Biochemist: The target is an AAA ATPase from Halococcus thailandensis: MLRTGRFSEKIEVPPPAADTRIALFDAHLSAPVDGIDPEAIGARTDGFVASDMANVAERSARKAMQRAKSETGSGEVTQQDVMEAVSEVDSGQ

The starting antibody Fv, numbered sequentially along each chain, is: VH: EVQLVESGGGLVQPGGSLRLSCAASGFTISKAYLHWVRQAPGKGLEWVAYISVSDGSTSYADSVKGRFTISADTSKNTAYLQMNSLRAEDTAVYYCARAIKKGPLSPRLVIYYWGQGTLVTVSS VL: DIQMTQSPSSLSASVGDRVTITCRASQSIDDDLAWYQQKPGKAPKLLIYSASTLKSGVPSRFSGSRSGTDFTLTISSLQPEDFATYYCQQDYDSSGITFGQGTKVEIK

In silico complex, binder last:
């Protein structure tokens, strides 16, 4: 259904490439990292859009912060944090 | 949990040798960035040596170049500091320290983990 | 070689005081400066990295700032557990890091 008074042409924006997804993840992650493999992140996020990559970064940082609060970690983000976050975002969040 | 445990400190005469160990647990050192940092009694922190274990690159403070060697044995998950031609001014607590990347793509490192230290005393 | 000049070498303060410690780099190091706290007989602890970013779990009374090559650690209201020695350290050159000489914060 079209909104009144608009000329609109839907332009399909393709999902970002792996290098761009990795850069988006890096740009949104404001924590130090331990054992992160950027190439593995790119390989596991096929089809993710910019907002998905930001969500992955936010979830990853939250997992690390929760470990620091419970004294089971030091606030660094691990590859496990990232892969869990990817799975959560991929499964419909 | 990440741990670094130094050992091998002790009393040694000037001109002697000693090898320090840094046993790592909770991570694999094969891609780690490691430092040795020392602190003479009542003095400040002094950087000694660095290794990037993945590519084997090393660097040393001028005060120890030619006398000290940093190395790693990935099969034992342990780093070492071989100290030769020891001098009184080498008397210090020696810390093993691990740096991690400041972000996923960052080439920049921050020392994030420290061991408890091991005391080396070089009596003159 | 990047030299870090830290001042003062010591200071006396009371609980509740605002404490400021400065560190000057001999060249531009961007924001690549860390602050450590060390208590007697213990290893250093990371407080702040990248000049102003608190490590997780560090109390918010600690803050860091940069102006050019001058870096500042501030404790807004000194607590009994904050009496310690503080070190700045540049990590701009990971193969040649350097520390300031330290600042001892003592009870007045």
């Amino acid at each position: 259904m079209l909104r009144t008074g608009r000329f609109s042409e839907k332009i399909e924006v393709p999902p970002p490439a792996a290098d761009t997804r990795i850069a988006l993840f890096d740009a949104h992650l404001s924590a130090p990292v331990d054992g992160i493999d950027p190439e593995a992140i790119g390989a596991r996020t096929d089809g993710f859009v910019a907002s998905d990559m930001a969500n992955v970064a936010e979830r990853s940082a939250r997992k690390a912060m929760q470990r620091a609060k419970s004294e089971t970690g030091s606030g660094e983000v691990t590859q496990q944090d990232v892969m869990e976050a990817v799975s959560e975002v991929d499964s419909g969040q | 949990e990440v741990q670094l445990v130094e050992s091998g400190g002790g009393l040694v005469q000037p001109g002697g040798s000693l090898r320090l160990s840094c046993a790592a647990s909770g991570f694999t050192i094969s891609k780690a960035y490691l430092h040795w940092v020392r602190q003479a009694p009542g003095k400040g922190l002094e950087w000694v040596a660095y290794i990037s274990v993945s590519d084997g690159s090393t660097s040393y403070a001028d005060s120890v170049k030619g006398r000290f060697t940093i190395s790693a044995d990935t099969s034992k998950n342990t780093a070492y500091l071989q100290m030769n031609s020891l001098r009184a001014e080498d008397t210090a607590v020696y810390y093993c320290a691990r740096a991690i990347k400041k972000g996923p793509l960052s080439p920049r490192l921050v020392i994030y983990y420290w061991g408890q230290g091991t005391l080396v005393t070089v009596s003159s | 070689d990047i030299q870090m000049t830290q001042s003062p070498s010591s200071l006396s303060a009371s609980v509740g005081d605002r404490v400021t410690i400065t560190c000057r780099a001999s060249q531009s190091i961007d924001d690549d400066l860390a602050w450590y706290q060390q208590k007697p007989g213990k290893a250093p602890k990371l407080l702040i990295y990248s000049a102003s970013t608190l490590k997780s779990g560090v109390p918010s009374r600690f803050s860091g700032s940069r102006s050019g090559t001058d870096f500042t650690l501030t404790i807004s209201s000194l607590q009994p557990e904050d009496f310690a020695t503080y070190y700045c350290q540049q990590d701009y050159d990971s193969s040649g890091i350097t520390f300031g000489q330290g600042t001892k914060v003592e009870i007045k």

Structural biologist: Every structure and binding effect here is computed rather than measured.

Biochemist: What does H:Pro104→Val + L:Lys55→Gln do?

Structural biologist: Unprefixed residues are the target's. In CDR-H3, the proline rests against Phe25, Asp26, Leu29 and Val33; in CDR-L2, the lysine grazes Ser74. The modelled interaction gets stronger, making this design the incumbent. Valine trades Leu29 and Val33 for Ile36 and Pro38, and its backbone hydrogen-bonds to Asp26, plausibly through the NH that proline lacks. Glutamine bonds to Ser74's backbone. Either change could be responsible.

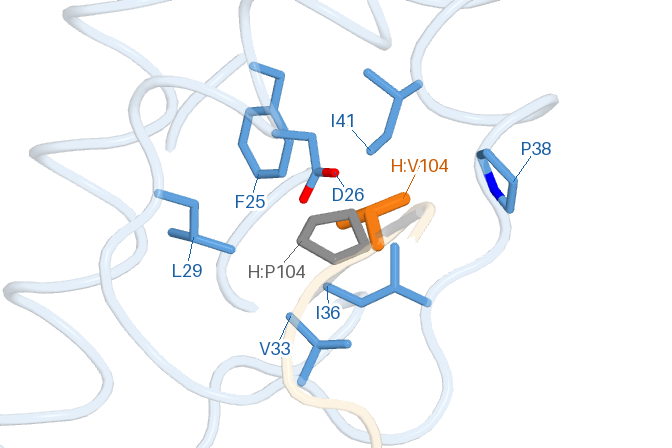
H:Pro104→Val near Phe25, Asp26, Ile36 and Pro38, with old side chain gray, new orange and target residues blue. Dashes in these pictures mark polar contacts in a single prediction; the description keeps to bonds found in a majority of the models.

Biochemist: And H:Lys101→Pro?

Structural biologist: This CDR-H3 lysine shares a backbone-to-backbone hydrogen bond with Val33. Predicted binding is weaker. Proline keeps the bond and adds packing on Val33, so the contacts don't explain the decline.

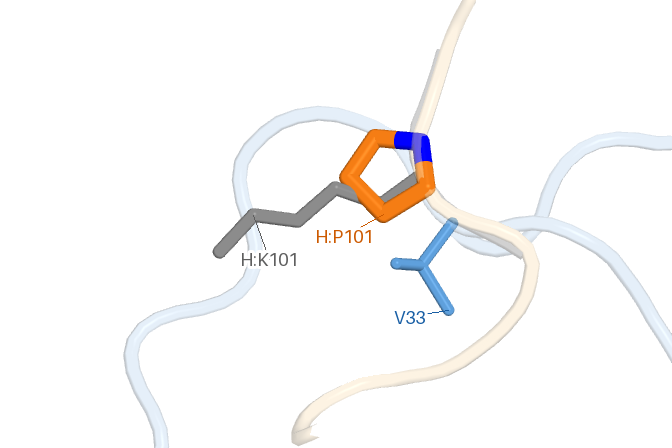
H:Lys101→Pro beside Val33.

Biochemist: What about H:Arg98→Pro + H:Ile100→Val?

Structural biologist: Both are in CDR-H3: arginine forms a salt bridge with Asp34, and isoleucine lies against Pro32, Asp34 and Glu76. The pair is predicted to be severely damaging. No reliable binding arrangement emerges. Losing the charge pairing may contribute, but neither change is isolated.

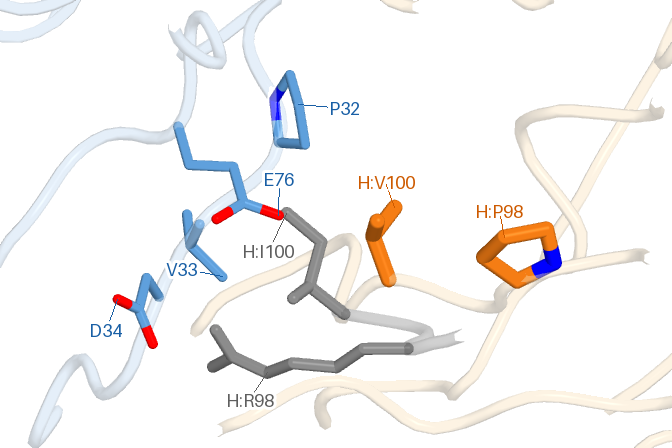
H:Arg98→Pro + H:Ile100→Val with Pro32, Val33, Asp34 and Glu76.

Biochemist: How does H:Ile29→Leu + L:Gln55→Met fare?

Structural biologist: The CDR-H1 isoleucine has no stable contact, while the glutamine bonds to Ser74's backbone. Predicted binding is stronger, and this becomes the incumbent. Leucine also makes no lasting contact, methionine settles against Pro32 and Gly75, and framework L:Tyr49 gains packing and a hydrogen bond at Ala31. Nonpolar cover may suit Pro32's ring, though the changes share the credit.

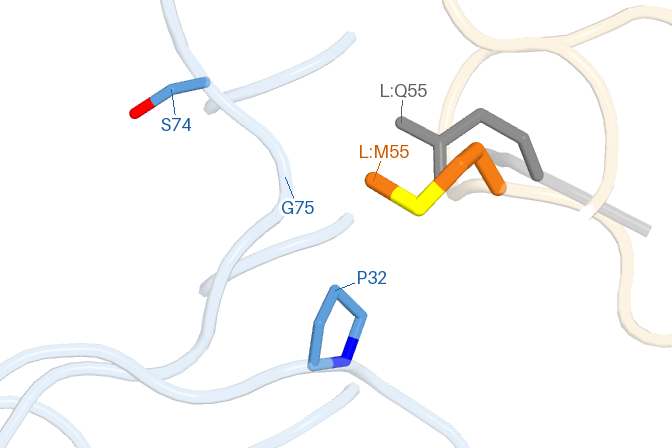
L:Gln55→Met among Pro32, Ser74 and Gly75.

Biochemist: Suppose we take H:Lys102→Arg + H:Arg108→Pro?

Structural biologist: Within CDR-H3, the lysine only brushes Ala31 and Pro32, and the arginine has no steady partner. The modelled interaction gets weaker. Neither replacement adds contacts, while H:Ile100 loses Val33 and Glu76 amid other shifts. Perhaps the loop's shape is disturbed.

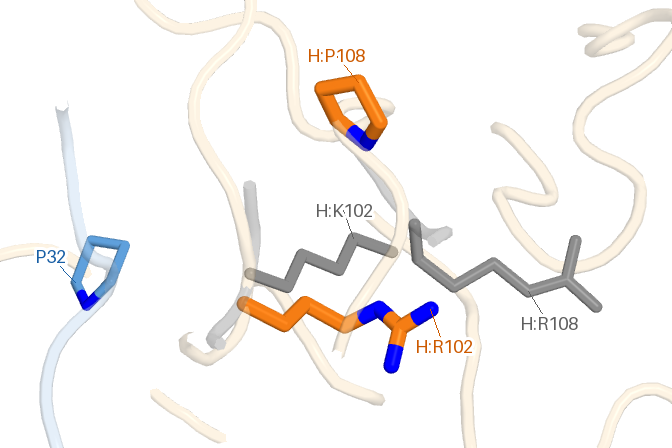
H:Lys102→Arg + H:Arg108→Pro, shown with Pro32.

Biochemist: What happens with H:Val104→Ile?

Structural biologist: Valine nestles against Phe25, Asp26, Ile36 and Pro38. The change is predicted to be damaging. Isoleucine keeps the backbone bond to Asp26 but exchanges Pro38 for Val33, which H:Ile100 loses. This hydrophobic patch may accommodate the extra carbon poorly.

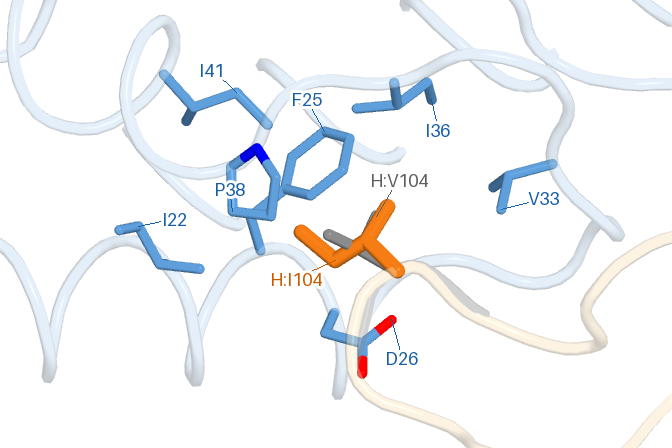
H:Val104→Ile near Phe25, Asp26, Val33, Ile36 and Pro38.

Biochemist: And combined, as H:Ile100→Val + H:Val104→Ile?

Structural biologist: The incumbent's H:Ile100 spans Pro32, Val33, Asp34 and Glu76, and H:Val104 sits as before. Predicted binding is much weaker. H:Ile104 repeats its shift, and H:Val100 touches only Pro32. The drop exceeds that of H:Val104→Ile alone, suggesting that position 100 needs isoleucine's reach.

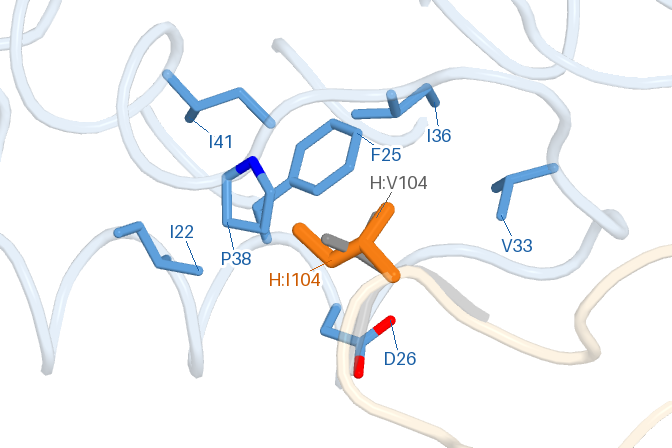
H:Val104→Ile in this design, with Phe25, Asp26, Val33, Ile36 and Pro38.

Biochemist: What comes of H:Leu105→Trp?

Structural biologist: This CDR-H3 leucine leans on helix residues Ile22, Ala23 and Asp26, with a backbone bond to Asp26. The modelled interaction gets far weaker. Tryptophan retains Ile22 and the bond and reaches Pro38, but stops packing on Ala23 and Asp26; H:Val104 loses its Asp26 packing too. The indole is probably too bulky here.

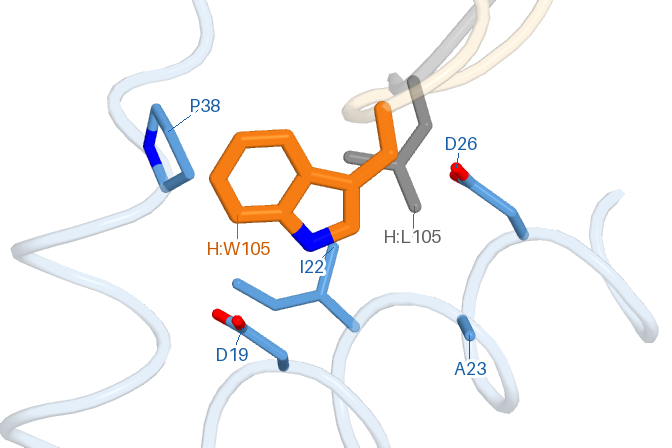
H:Leu105→Trp near Ile22, Ala23, Asp26 and Pro38.

Biochemist: How about H:Ile100→Val + L:Ser95→Pro?

Structural biologist: Isoleucine covers Pro32, Val33, Asp34 and Glu76; the CDR-L3 serine makes no consistent contact. Together they are predicted to be damaging. Proline finds no partner, and valine again keeps only Pro32. That fits a need for reach, although proline could act indirectly.

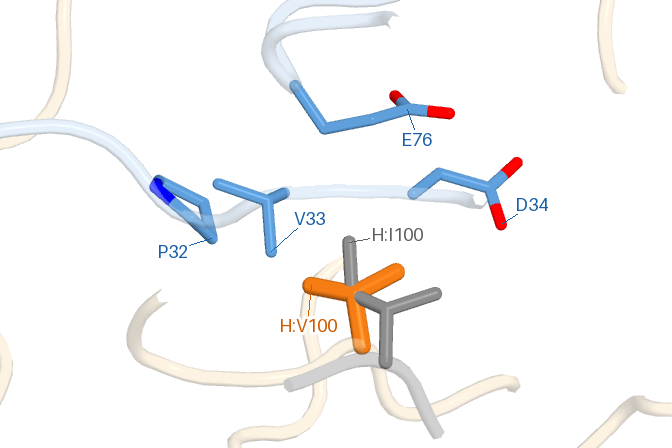
H:Ile100→Val against Pro32, Val33, Asp34 and Glu76.

Biochemist: What does H:Lys101→Arg do?

Structural biologist: Lysine's contact is its backbone bond with Val33. Predicted binding is weaker. Arginine preserves both bond and charge, leaving no evident cause.

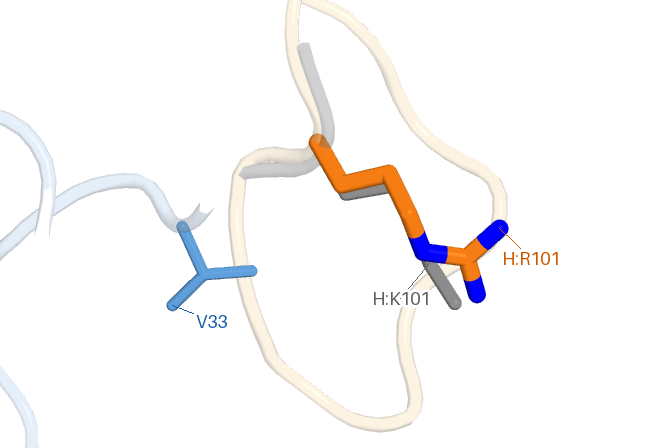
H:Lys101→Arg beside Val33.

Biochemist: And H:Gly103→Lys?

Structural biologist: This CDR-H3 glycine scarcely meets Asp26 and Val33. The change is predicted to be advantageous, giving a new incumbent. Lysine packs on Asp26 and hydrogen-bonds to the backbones of Asp26 and Leu29. H:Val104 also gains Val33, and H:Tyr113 bonds to Ser74. A side chain here may fill space or steady the loop where the target's helix ends.

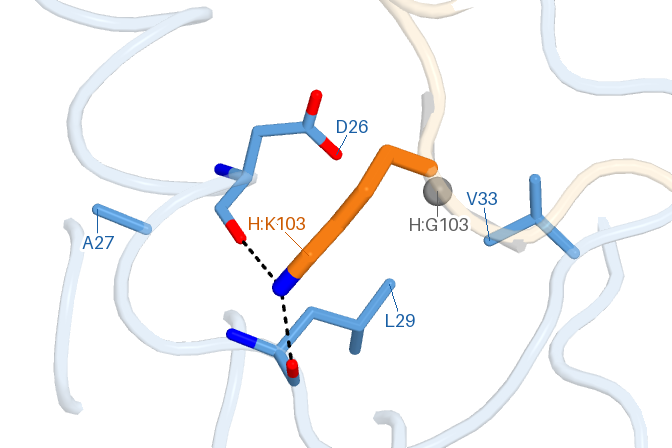
H:Gly103→Lys near Asp26, Ala27, Leu29 and Val33.

Biochemist: What follows from H:Lys103→His?

Structural biologist: Lysine has those bonds to Asp26 and Leu29. The swap is predicted to be tolerated, with about equal binding, so the incumbent stays. Histidine merely skims Asp26 and Val33. Lysine's bonds therefore seem dispensable; replacing flexible glycine may matter more.

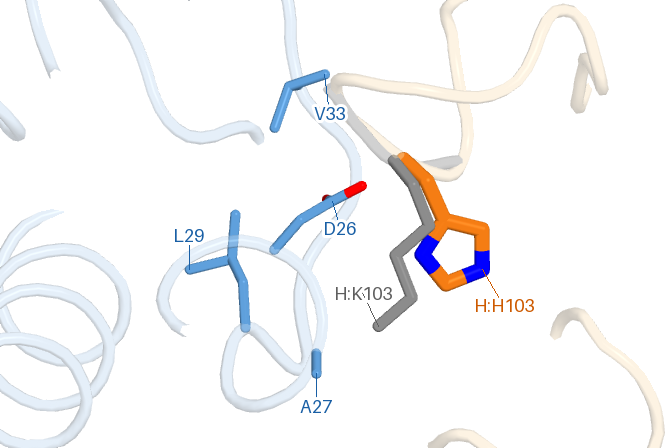
H:Lys103→His near Asp26, Ala27, Leu29 and Val33.

Biochemist: What about H:Tyr112→Phe + L:Tyr49→Phe?

Structural biologist: H:Tyr112, in CDR-H3, rests on Ser74 and bonds to Gly75's backbone. L:Tyr49 covers Ala31 and Pro32 and bonds to Ala31's backbone. Predicted binding is essentially unchanged, and the incumbent stands. Both bonds vanish, but L:Phe49 keeps its packing and H:Phe112 spreads across Pro32, Ser74, Gly75 and Glu76. The rings apparently count for more than the hydroxyls.

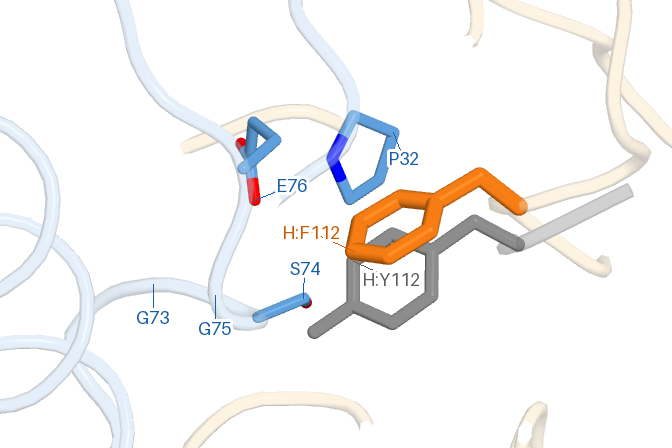
H:Tyr112→Phe with Pro32, Ser74, Gly75 and Glu76.

Biochemist: How does H:Ile100→Gln + H:Tyr112→Pro fare?

Structural biologist: Isoleucine contacts Pro32, Asp34 and Glu76, while tyrosine holds Ser74 and Gly75. The modelled interaction gets much weaker. Glutamine keeps Asp34 and bonds to Val33's backbone but gives up Pro32 and Glu76; proline hardly reaches Ser74. One new hydrogen bond probably cannot repay the packing lost at both positions.

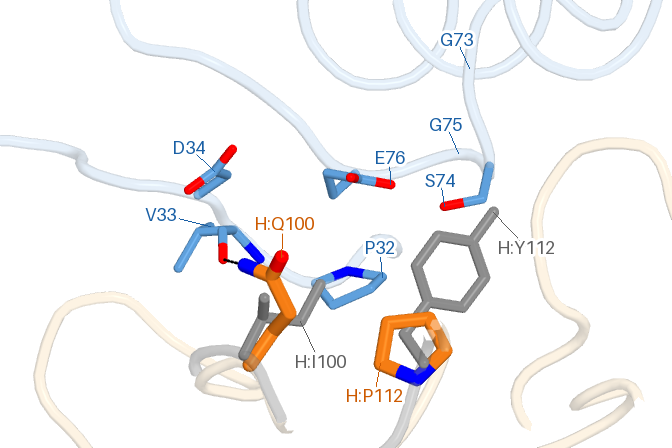
H:Ile100→Gln + H:Tyr112→Pro around Pro32, Val33, Asp34, Ser74 and Glu76.

Biochemist: And H:Ile100→Asn + H:Val110→Trp?

Structural biologist: Isoleucine sits as before, and the CDR-H3 valine grazes Pro32. This pair is predicted to be strongly damaging. Asparagine retains only Asp34, tryptophan takes over Pro32 and Glu76, and H:Tyr112 and L:Tyr49 lose their hydrogen bonds. Either a short polar residue or a crowding ring could be to blame.

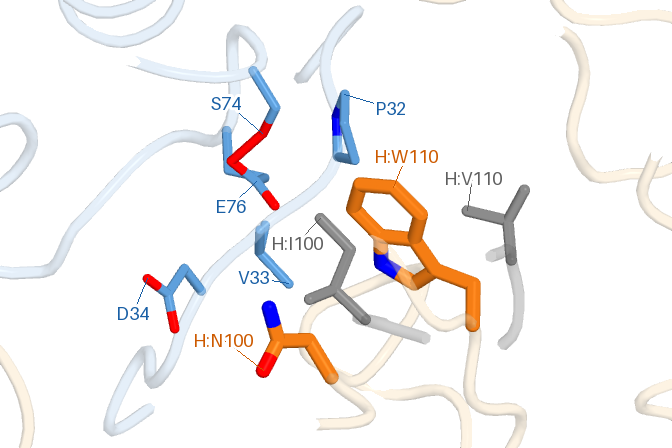
H:Ile100→Asn + H:Val110→Trp around Pro32, Asp34 and Glu76.

Biochemist: Which design is best overall?

Structural biologist: The incumbent, carrying H:Ile29→Leu + H:Gly103→Lys + H:Pro104→Val + L:Lys55→Met. Its predicted binding is far stronger than the start's, with a confidently modelled interface: VH: EVQLVESGGGLVQPGGSLRLSCAASGFTLSKAYLHWVRQAPGKGLEWVAYISVSDGSTSYADSVKGRFTISADTSKNTAYLQMNSLRAEDTAVYYCARAIKKKVLSPRLVIYYWGQGTLVTVSS VL: DIQMTQSPSSLSASVGDRVTITCRASQSIDDDLAWYQQKPGKAPKLLIYSASTLMSGVPSRFSGSRSGTDFTLTISSLQPEDFATYYCQQDYDSSGITFGQGTKVEIK

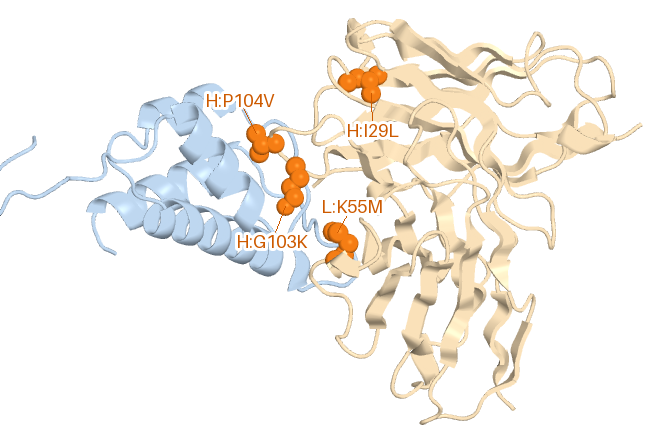
The final complex, target pale blue and binder pale orange, with changed side chains as orange spheres.

Biochemist: So what does this target want?

Structural biologist: The predictions favor an interface led by CDR-H3. Keep H:Arg98 opposite Asp34, H:Ile100 across Pro32, Asp34 and Glu76, and H:Lys101 along Val33. Lysine or histidine suits H:103. Compact valine at H:104 fits the patch around Phe25, Ile36 and Pro38, and H:Leu105 fits Ile22 and Ala23, both anchoring their backbones to Asp26. Aromatic rings at H:112 and L:49, with L:Met55, cover the loops around Pro32 and Ser74, while H:Tyr113 bonds to Ser74 and Glu76.

They disfavor extra bulk at H:104 or H:105, and proline or arginine at H:101. Shorter or polar residues at H:100 and new prolines elsewhere in CDR-H3 also look risky, though these appear only alongside other changes.